# Exploring a Minibinder Interface Through Side-Chain Replacements

Our target is a DUF3291 domain-containing protein.

Target sequence: MARYHLAQVNIAKAKGPMDSAVMKGFVDQLDYINQLADNSPGFVWRLQTEEGDATDISVFDDELIIINMSVWQTYEDLKQYVYSGEHLSVLKQKKDWFDKLPGSHLALWWIPSDTIPTVEEGKQALESLDTQGPTEKSFTFARPYPAPELKSA

Starting minibinder: NRRRERRERIREIRRLLRQAREIYRDLRQDYRENYRENGETPSTRQDRMELLFYRMVIRELQEELRELLSQ

Modelled complex:
Amino acid sequence: MARYHLAQVNIAKAKGPMDSAVMKGFVDQLDYINQLADNSPGFVWRLQTEEGDATDISVFDDELIIINMSVWQTYEDLKQYVYSGEHLSVLKQKKDWFDKLPGSHLALWWIPSDTIPTVEEGKQALESLDTQGPTEKSFTFARPYPAPELKSA
Amino acid sequence: NRRRERRERIREIRRLLRQAREIYRDLRQDYRENYRENGETPSTRQDRMELLFYRMVIRELQEELRELLSQ
């Protein structure tokens, strides 16, 4: 039984509000891609409560910044989902909907398998990438770190 | 059944390679523009990491394709 799961956070700056015409293509495909994740091997959890509260987003000082989070059993499980044909098709359209951010926009980190991450943890993972680059505490697909080994002491 | 699964996987890999190569090309252009304008930043470092990752994915798919075609 795995002792750790892989958490993932990404942020993106939308070109407009989610109910605007410019975001329609993204919003129309979001339910499908989320259902693809839900049915993918190794999927554990995703952030799916849409709070109308801008408090968490205002931490980035921009209400157009959207945060997504998910949890997977292994790095390979998440990798296979991200690079599925359907997910790649959506990814190719990303520039139609989102603008480039000045900092890190995707981070990975290991969490205890009986937990789920908070938005604050996701924010901290991105900040760690910004200041330190990939480390065992927060990393990227290009520089993966193995799950922590249990150490007595 | 095994022959059909093998052929279906080959077709899928070729589709994935086309898609991944298109993404890689776009990301490389975006990275070059970002770096030209901003130099070394967390954003350009993450662009470079994404390019490295897609290059690995393309290489892995090419290796799988080569193995399947040799059977």

Every structure and outcome we discuss is a computed prediction, with no measurements involved.

## Variant 1

We begin by changing binder proline 42 to histidine, serine 43 to methionine and aspartate 47 to glutamate. Against the starting design, this variant is predicted to bind far more weakly.

Originally, Pro42 rests against target Gly103 and Asp130, Ser43 hydrogen-bonds to the target backbone at Leu101 and Pro102, and Asp47 pairs with target Lys100. The variant cannot be placed reliably, so we cannot single out a cause. The start remains our working design.

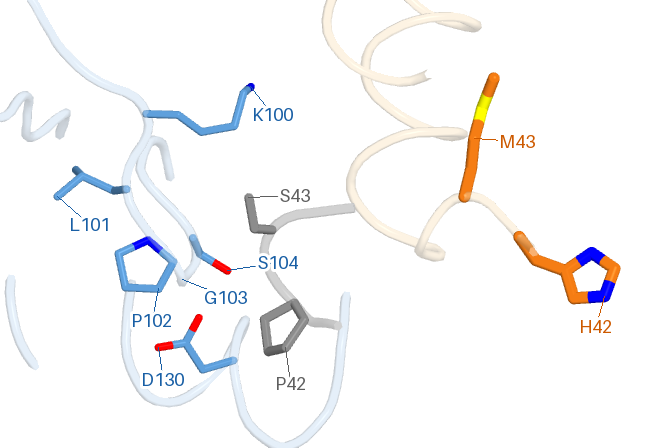
Serine 43 to methionine and proline 42 to histidine, overlaid on the earlier pose near target Pro102 and Asp130, with old side chains gray, new ones orange and target residues blue. Only one of the repeated predictions is pictured each time, with dashes for its possible hydrogen bonds; only those that persist from model to model count as bonds in the text.

## Variant 2

Next comes glutamine 46 to serine, which is roughly neutral for predicted binding. Gln46 lies against target Ser104 and His105, hydrogen-bonding to the His105 side chain and the backbone of His105 and Leu106. Serine keeps only the bond to the histidine side chain, suggesting that this may be the contact that matters. We keep glutamine.

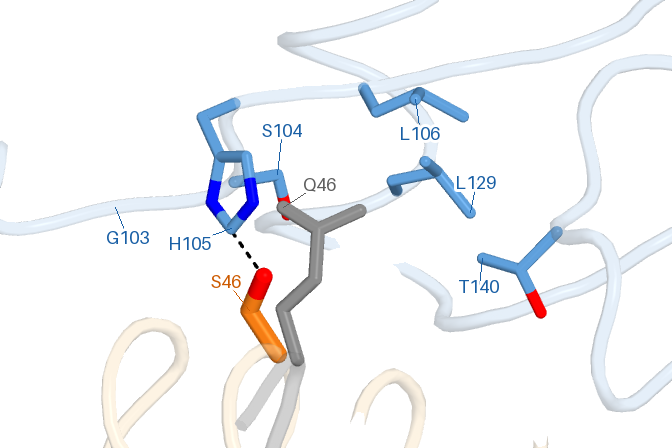
Glutamine 46 to serine, beside target Ser104, His105 and Leu106.

## Variant 3

Now take leucine 16 to tryptophan with leucine 52 to phenylalanine. In the model, this looks like a worse binder than the working design. Trp16 reaches target Gly85 as well as Ser84, and Phe52 settles against target Ala142. But binder Gln19 loses its hold on target Gly85 and Leu88, perhaps crowded by the tryptophan. Neither replacement stays.

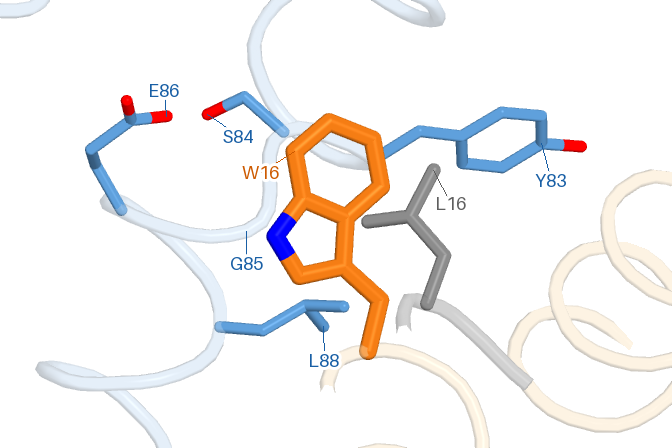
Leucine 16 to tryptophan, near target Ser84 and Gly85.

## Variant 4

Phenylalanine 53 to arginine with valine 57 to alanine is a large predicted loss for binding. Phe53 normally lies against target Lys79 and Phe141, and Val57 against target Tyr83. No dependable pose emerges, so we can only suspect lost nonpolar packing or repulsion from that lysine. We drop both.

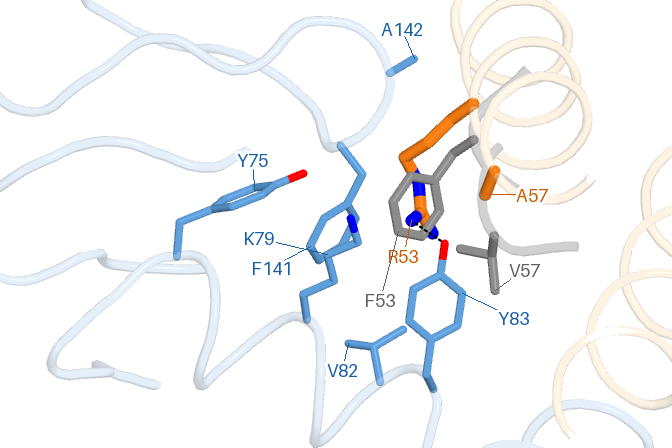
Phenylalanine 53 to arginine and valine 57 to alanine, near target Lys79, Tyr83 and Phe141.

## Variant 5

With glutamate 12 to histidine, proline 42 to arginine and glutamate 60 to leucine, the binder is expected to bind much less readily. Glu12 has no lasting target contact, but we give up both the proline's packing and Glu60's salt bridge to target Lys79. Either could matter; the new placement is too uncertain to tell. The working design stands.

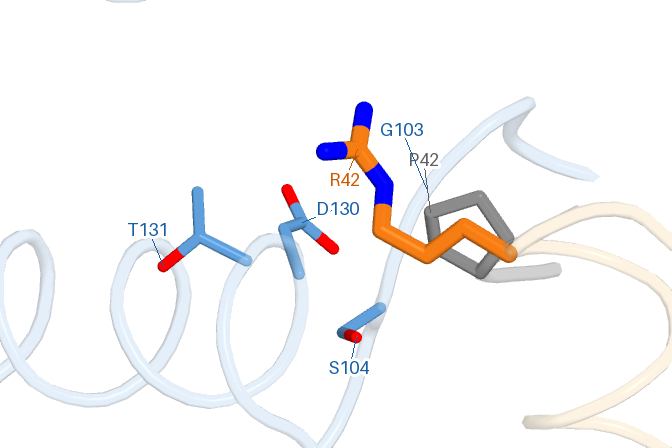
Proline 42 to arginine, overlaid on the earlier pose near target Gly103 and Asp130.

## Variant 6

We try glutamine 19 to glutamate, proline 42 to methionine and arginine 45 to asparagine. Modeling suggests a large loss of affinity. In the working design, Gln19 and Arg45 hydrogen-bond to the target backbone at Gly85 and Asp130, respectively. Glutamate cannot donate such a bond and asparagine may fall short, though without a trustworthy pose this is conjecture. We keep none.

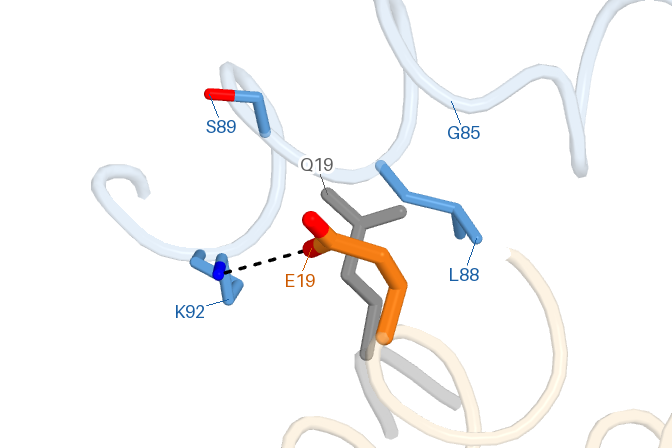
Glutamine 19 to glutamate, near target Gly85, Leu88 and Ser89.

## Variant 7

What about methionine 49 to glutamate? This variant is predicted to bind tighter than the working design. Methionine touches target Pro134 and Ala142, whereas glutamate hydrogen-bonds to target Thr140 and forms a salt bridge with Arg143. A carboxylate apparently makes use of polar partners that methionine leaves unengaged. We carry Glu49 forward.

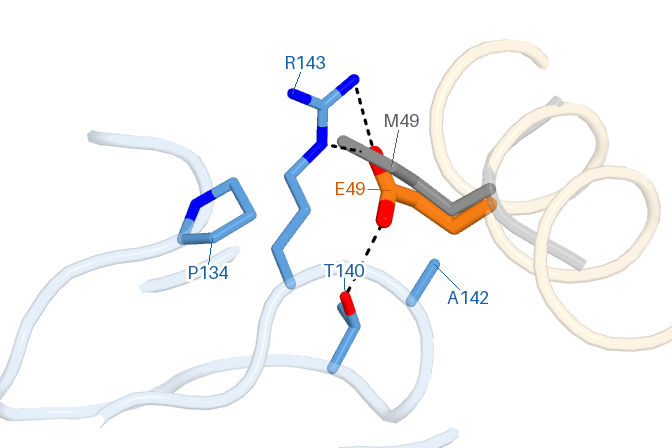
Methionine 49 to glutamate, near target Thr140 and Arg143.

## Variant 8

Changing asparagine 34 to aspartate and serine 43 to tyrosine badly hurts predicted binding. Position 34 lets go of target Lys100. Tyr43 lies along target Lys100, Leu101 and Pro102 but lacks serine's hydrogen bonds, and binder Gln19 and Ile23 both leave target Leu88. The disturbance seems to spread across the interface, and we discard the pair.

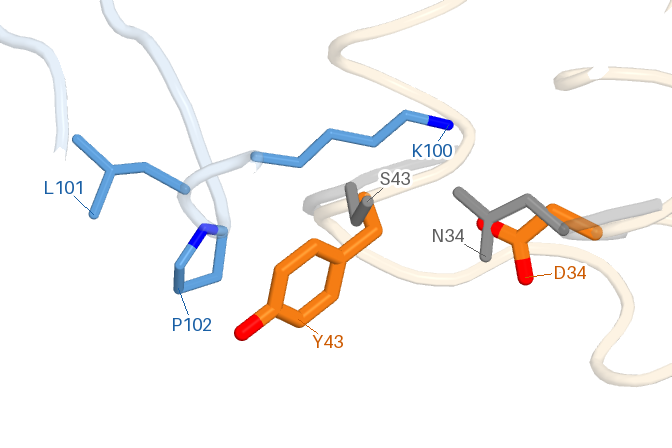
Serine 43 to tyrosine and asparagine 34 to aspartate, with the old binder overlaid on the new pose near target Lys100 to Pro102.

## Variant 9

With leucine 61 to valine, the modeled binder looks neither better nor worse than the working design. Leucine only grazes target Tyr83, and the shorter valine makes no persistent contact, so there is probably little to lose here. Leucine stays.

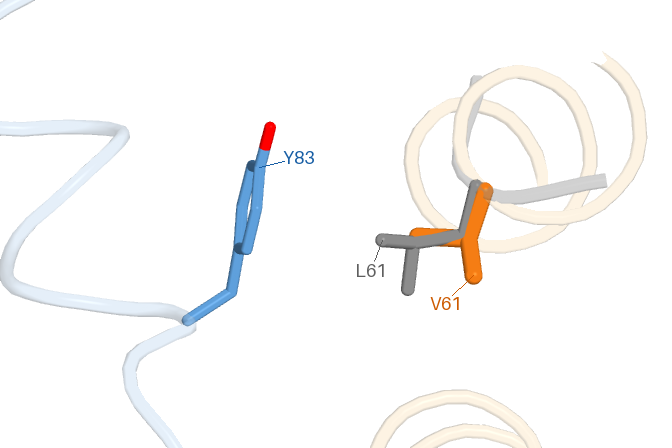
Leucine 61 to valine, near target Tyr83.

## Variant 10

Alanine 20 to leucine with isoleucine 23 to leucine is a predicted gain for binding. Leu20 reaches target Leu88, which alanine hardly meets, while Leu23 keeps target Leu88 and Lys92 but leaves Leu91. Binder Phe53 and Tyr54 also pick up target Tyr83.

Fuller hydrophobic packing may explain the gain, which comes even though Glu49 loses its salt bridge to target Arg143. Both leucines join the working design.

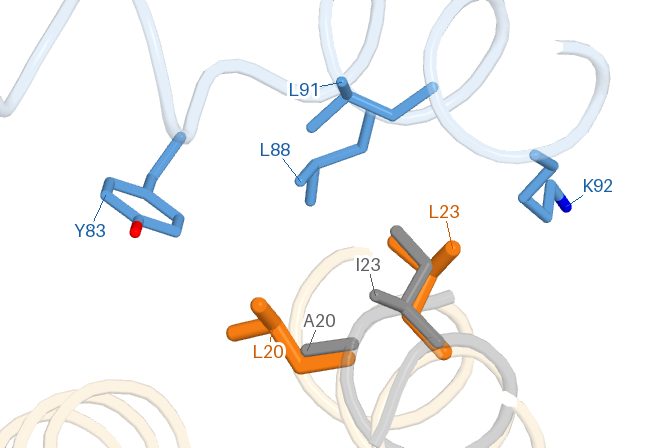
Isoleucine 23 to leucine and alanine 20 to leucine, near target Leu88, Leu91 and Lys92.

## Variant 11

After leucine 23 to phenylalanine, glutamine 46 to asparagine and leucine 52 to arginine, the binder is expected to bind less readily. Phe23 adds contact with target Leu91, but Asn46 bonds to target Ser104 instead of His105 and Leu106. Arg52 also brings positive charge close to target Arg143. Lost bonds or repulsion could be responsible, and we retain none of these.

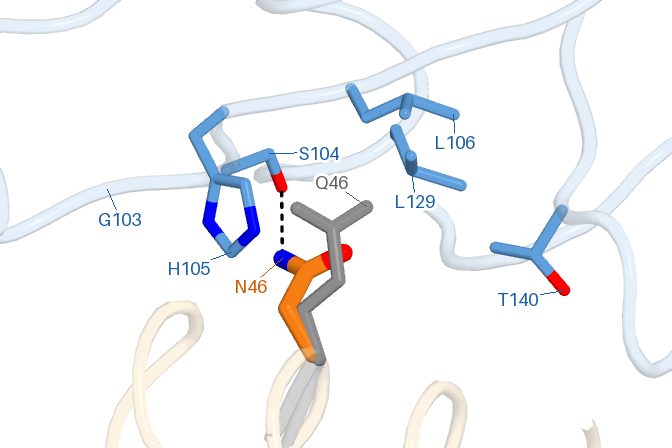
Glutamine 46 to asparagine, beside target Ser104, His105 and Leu106.

## Variant 12

Consider glutamine 19 to methionine, glutamate 49 to methionine and leucine 52 to isoleucine. Modeling suggests the binder roughly retains its affinity. Met19 trades hydrogen bonds for packing along target Gly85, Leu88 and Ser89, Met49 does likewise at target Pro134 and Thr140, and Ile52 stays clear of the target.

Since glutamate was favored at 49 earlier, effects may offset one another here, or that preference may depend on context. The working design is unchanged.

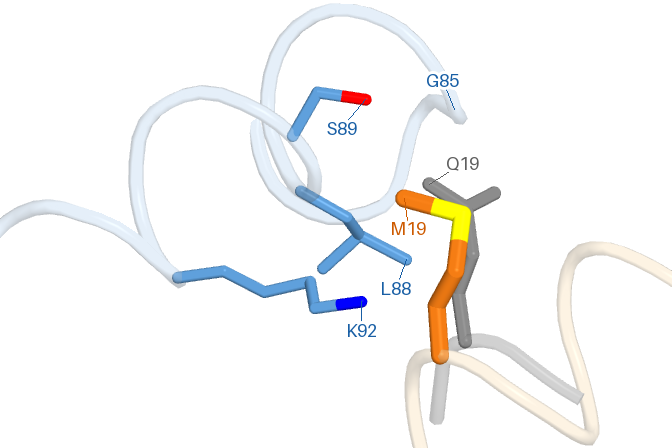
Glutamine 19 to methionine, near target Gly85, Leu88 and Ser89.

## Variant 13

Now we take serine 43 to tyrosine alone. Compared with the working design, it is predicted to bind more weakly. The ring touches target Lys100, Leu101, Pro102 and His105, yet serine's bonds to the backbone vanish, as do those from binder Arg45 to target Asp130 and binder Glu50 to target His105. Extra bulk seems a poor exchange for close hydrogen bonding, so serine stays.

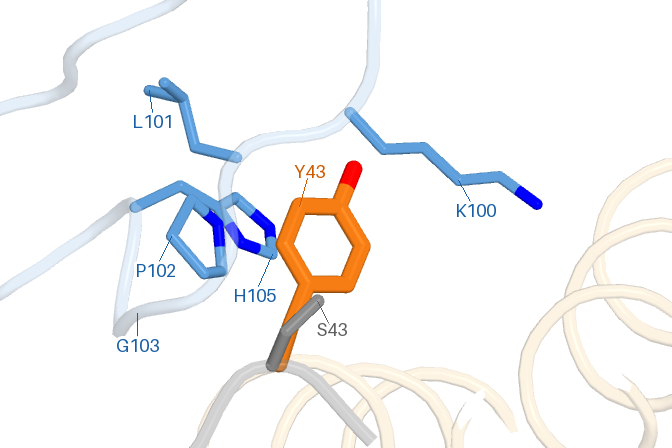
Serine 43 to tyrosine, beside target Leu101, Pro102 and His105.

## Variant 14

Changing glutamate 22 to tyrosine, phenylalanine 53 to glutamine and methionine 56 to glutamine helps predicted binding. Tyr22 leans on target Lys92 in place of a salt bridge. Gln53 keeps target Tyr83 and Phe141 while releasing Lys79 and Ala142, and position 56 has no stable contact either way.

Elsewhere, binder Asp26 gains a salt bridge to target Lys95, and Val57 meets target Tyr83. The helices may sit better, but we cannot divide the credit. All three go forward.

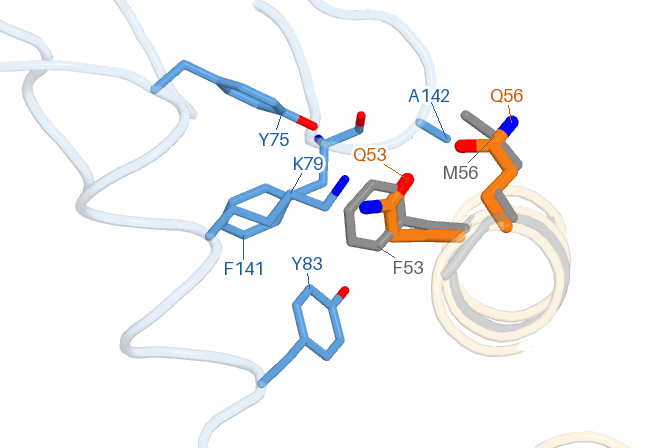
Phenylalanine 53 to glutamine and methionine 56 to glutamine, with target Lys79, Tyr83 and Phe141.

## Variant 15

With glutamine 46 to threonine, the modeled binder looks worse than the working design. Threonine merely brushes target Gly103, Ser104 and His105, making none of glutamine's hydrogen bonds. Recall that serine kept a bond to that histidine and was tolerated; threonine's extra methyl may prevent the same geometry. We keep glutamine.

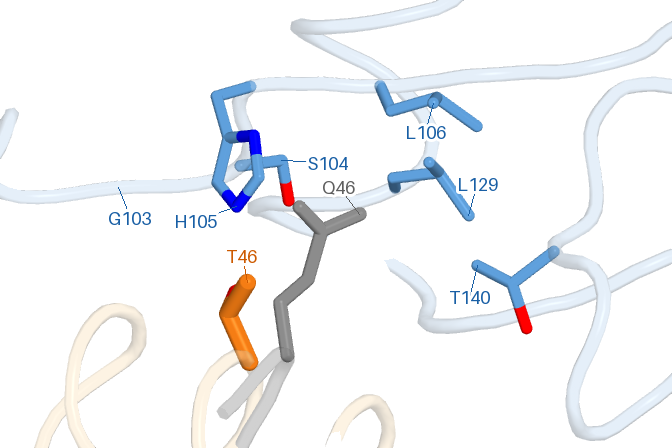
Glutamine 46 to threonine, beside target Gly103, Ser104 and His105.

## Variant 16

Combining tyrosine 22 to glutamine, threonine 41 to aspartate and glutamine 53 to arginine is a large predicted loss for binding. Gln22 loses target Lys92, and Asp41, in the binder's loop, gives up a faint touch on target Pro102. Arg53 preserves the aromatic contacts but sits beside target Lys79, making charge repulsion a plausible contributor. We set these aside.

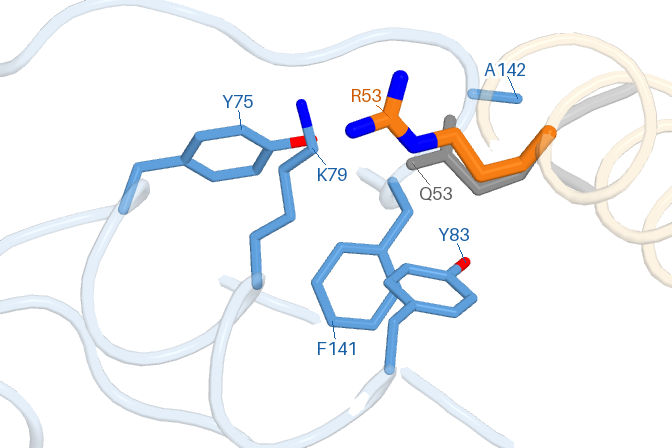
Glutamine 53 to arginine, near target Lys79, Tyr83 and Phe141.

## Variant 17

With leucine 23 to isoleucine, proline 42 to serine and glutamate 49 to aspartate, the binder is expected to bind far less readily. Ile23 drops target Leu91, Ser42 hydrogen-bonds to target Asp130, and Asp49 exchanges target Thr140 for a salt bridge with Arg143.

Meanwhile, binder Ser43, Arg45 and Glu50 each lose a hydrogen bond. Perhaps proline's rigidity normally positions this end of the second helix. Nothing carries forward.

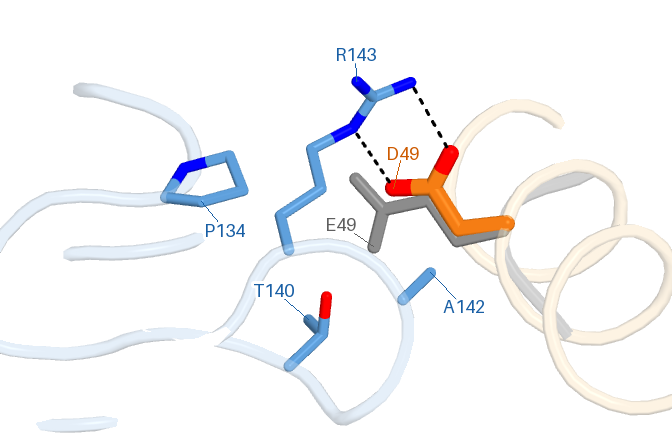
Glutamate 49 to aspartate, near target Thr140, Ala142 and Arg143.

## Variant 18

We try asparagine 34 to glutamate, proline 42 to histidine and aspartate 47 to glutamine. Modeling suggests affinity falls sharply. Glu34 takes over the salt bridge to target Lys100 from position 47, but His42 scarcely meets target Gly103 and Asp130, and binder Ser43 loses its bonds to the target backbone. The new charge pair apparently cannot compensate, so the working design stands.

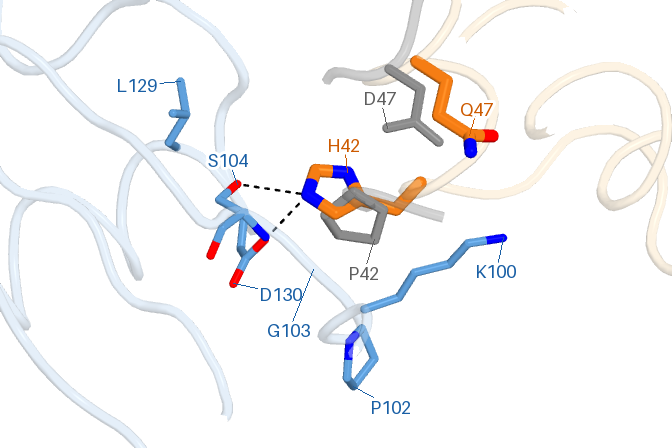
Proline 42 to histidine and aspartate 47 to glutamine, near target Lys100, Gly103 and Asp130.

## Variant 19

Here we have aspartate 30 to asparagine, arginine 45 to alanine and tyrosine 54 to phenylalanine. This variant is predicted to bind more weakly than the working design. Asn30 forfeits a salt bridge to target Lys95, and Ala45 loses the bond to target Asp130's backbone. Phe54 still meets target Tyr83, so the lost polar contacts are the likelier explanation. We adopt none.

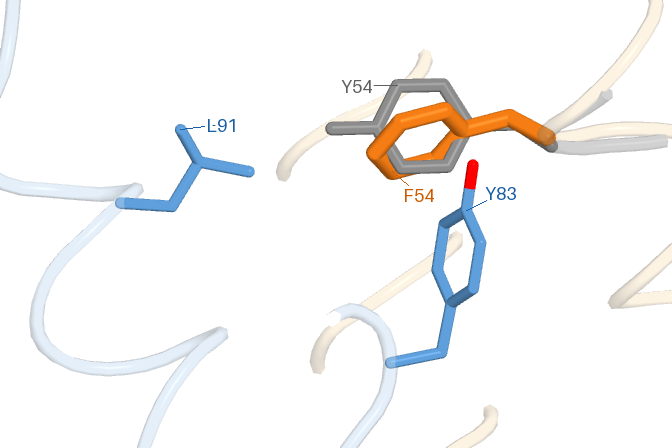
Tyrosine 54 to phenylalanine, near target Tyr83 and Leu91.

## What the predictions favor

Our best design is variant 14, predicted to bind far better than the start. It carries Leu20, Tyr22, Leu23, Glu49, Gln53 and Gln56.

Final sequence: NRRRERRERIREIRRLLRQLRYLYRDLRQDYRENYRENGETPSTRQDREELLQYRQVIRELQEELRELLSQ

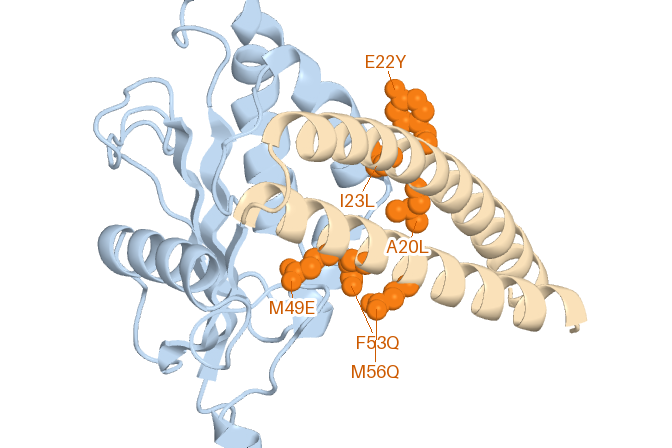
The final complex, with the target pale blue, the binder pale orange and side chains that differ from the start as orange spheres.

So what does this target want? On the binder's first helix, the predictions favor leucines at 20 and 23 against target Leu88, tyrosine at 22 against target Lys92, and acids at 26 and 30 facing target Lys95, though none was tested alone.

On the second helix, they favor proline at 42, a small hydrogen-bonding residue at 43, and a side chain at 46 that can bond to target His105. Binder Arg45, Asp47 and Glu50 extend this polar network. Glutamate at 49 suits target Thr140, although methionine is tolerated in one combination, and binder Gln53, Tyr54 and Val57 gather around target Tyr83.

The predictions argue against tyrosine at 43 and threonine at 46. More tentatively, because the evidence comes from combined replacements, they discourage replacing Pro42, stripping the polar contacts at 30 and 45, or putting arginine at 52 or 53 beside the target's own positive charges.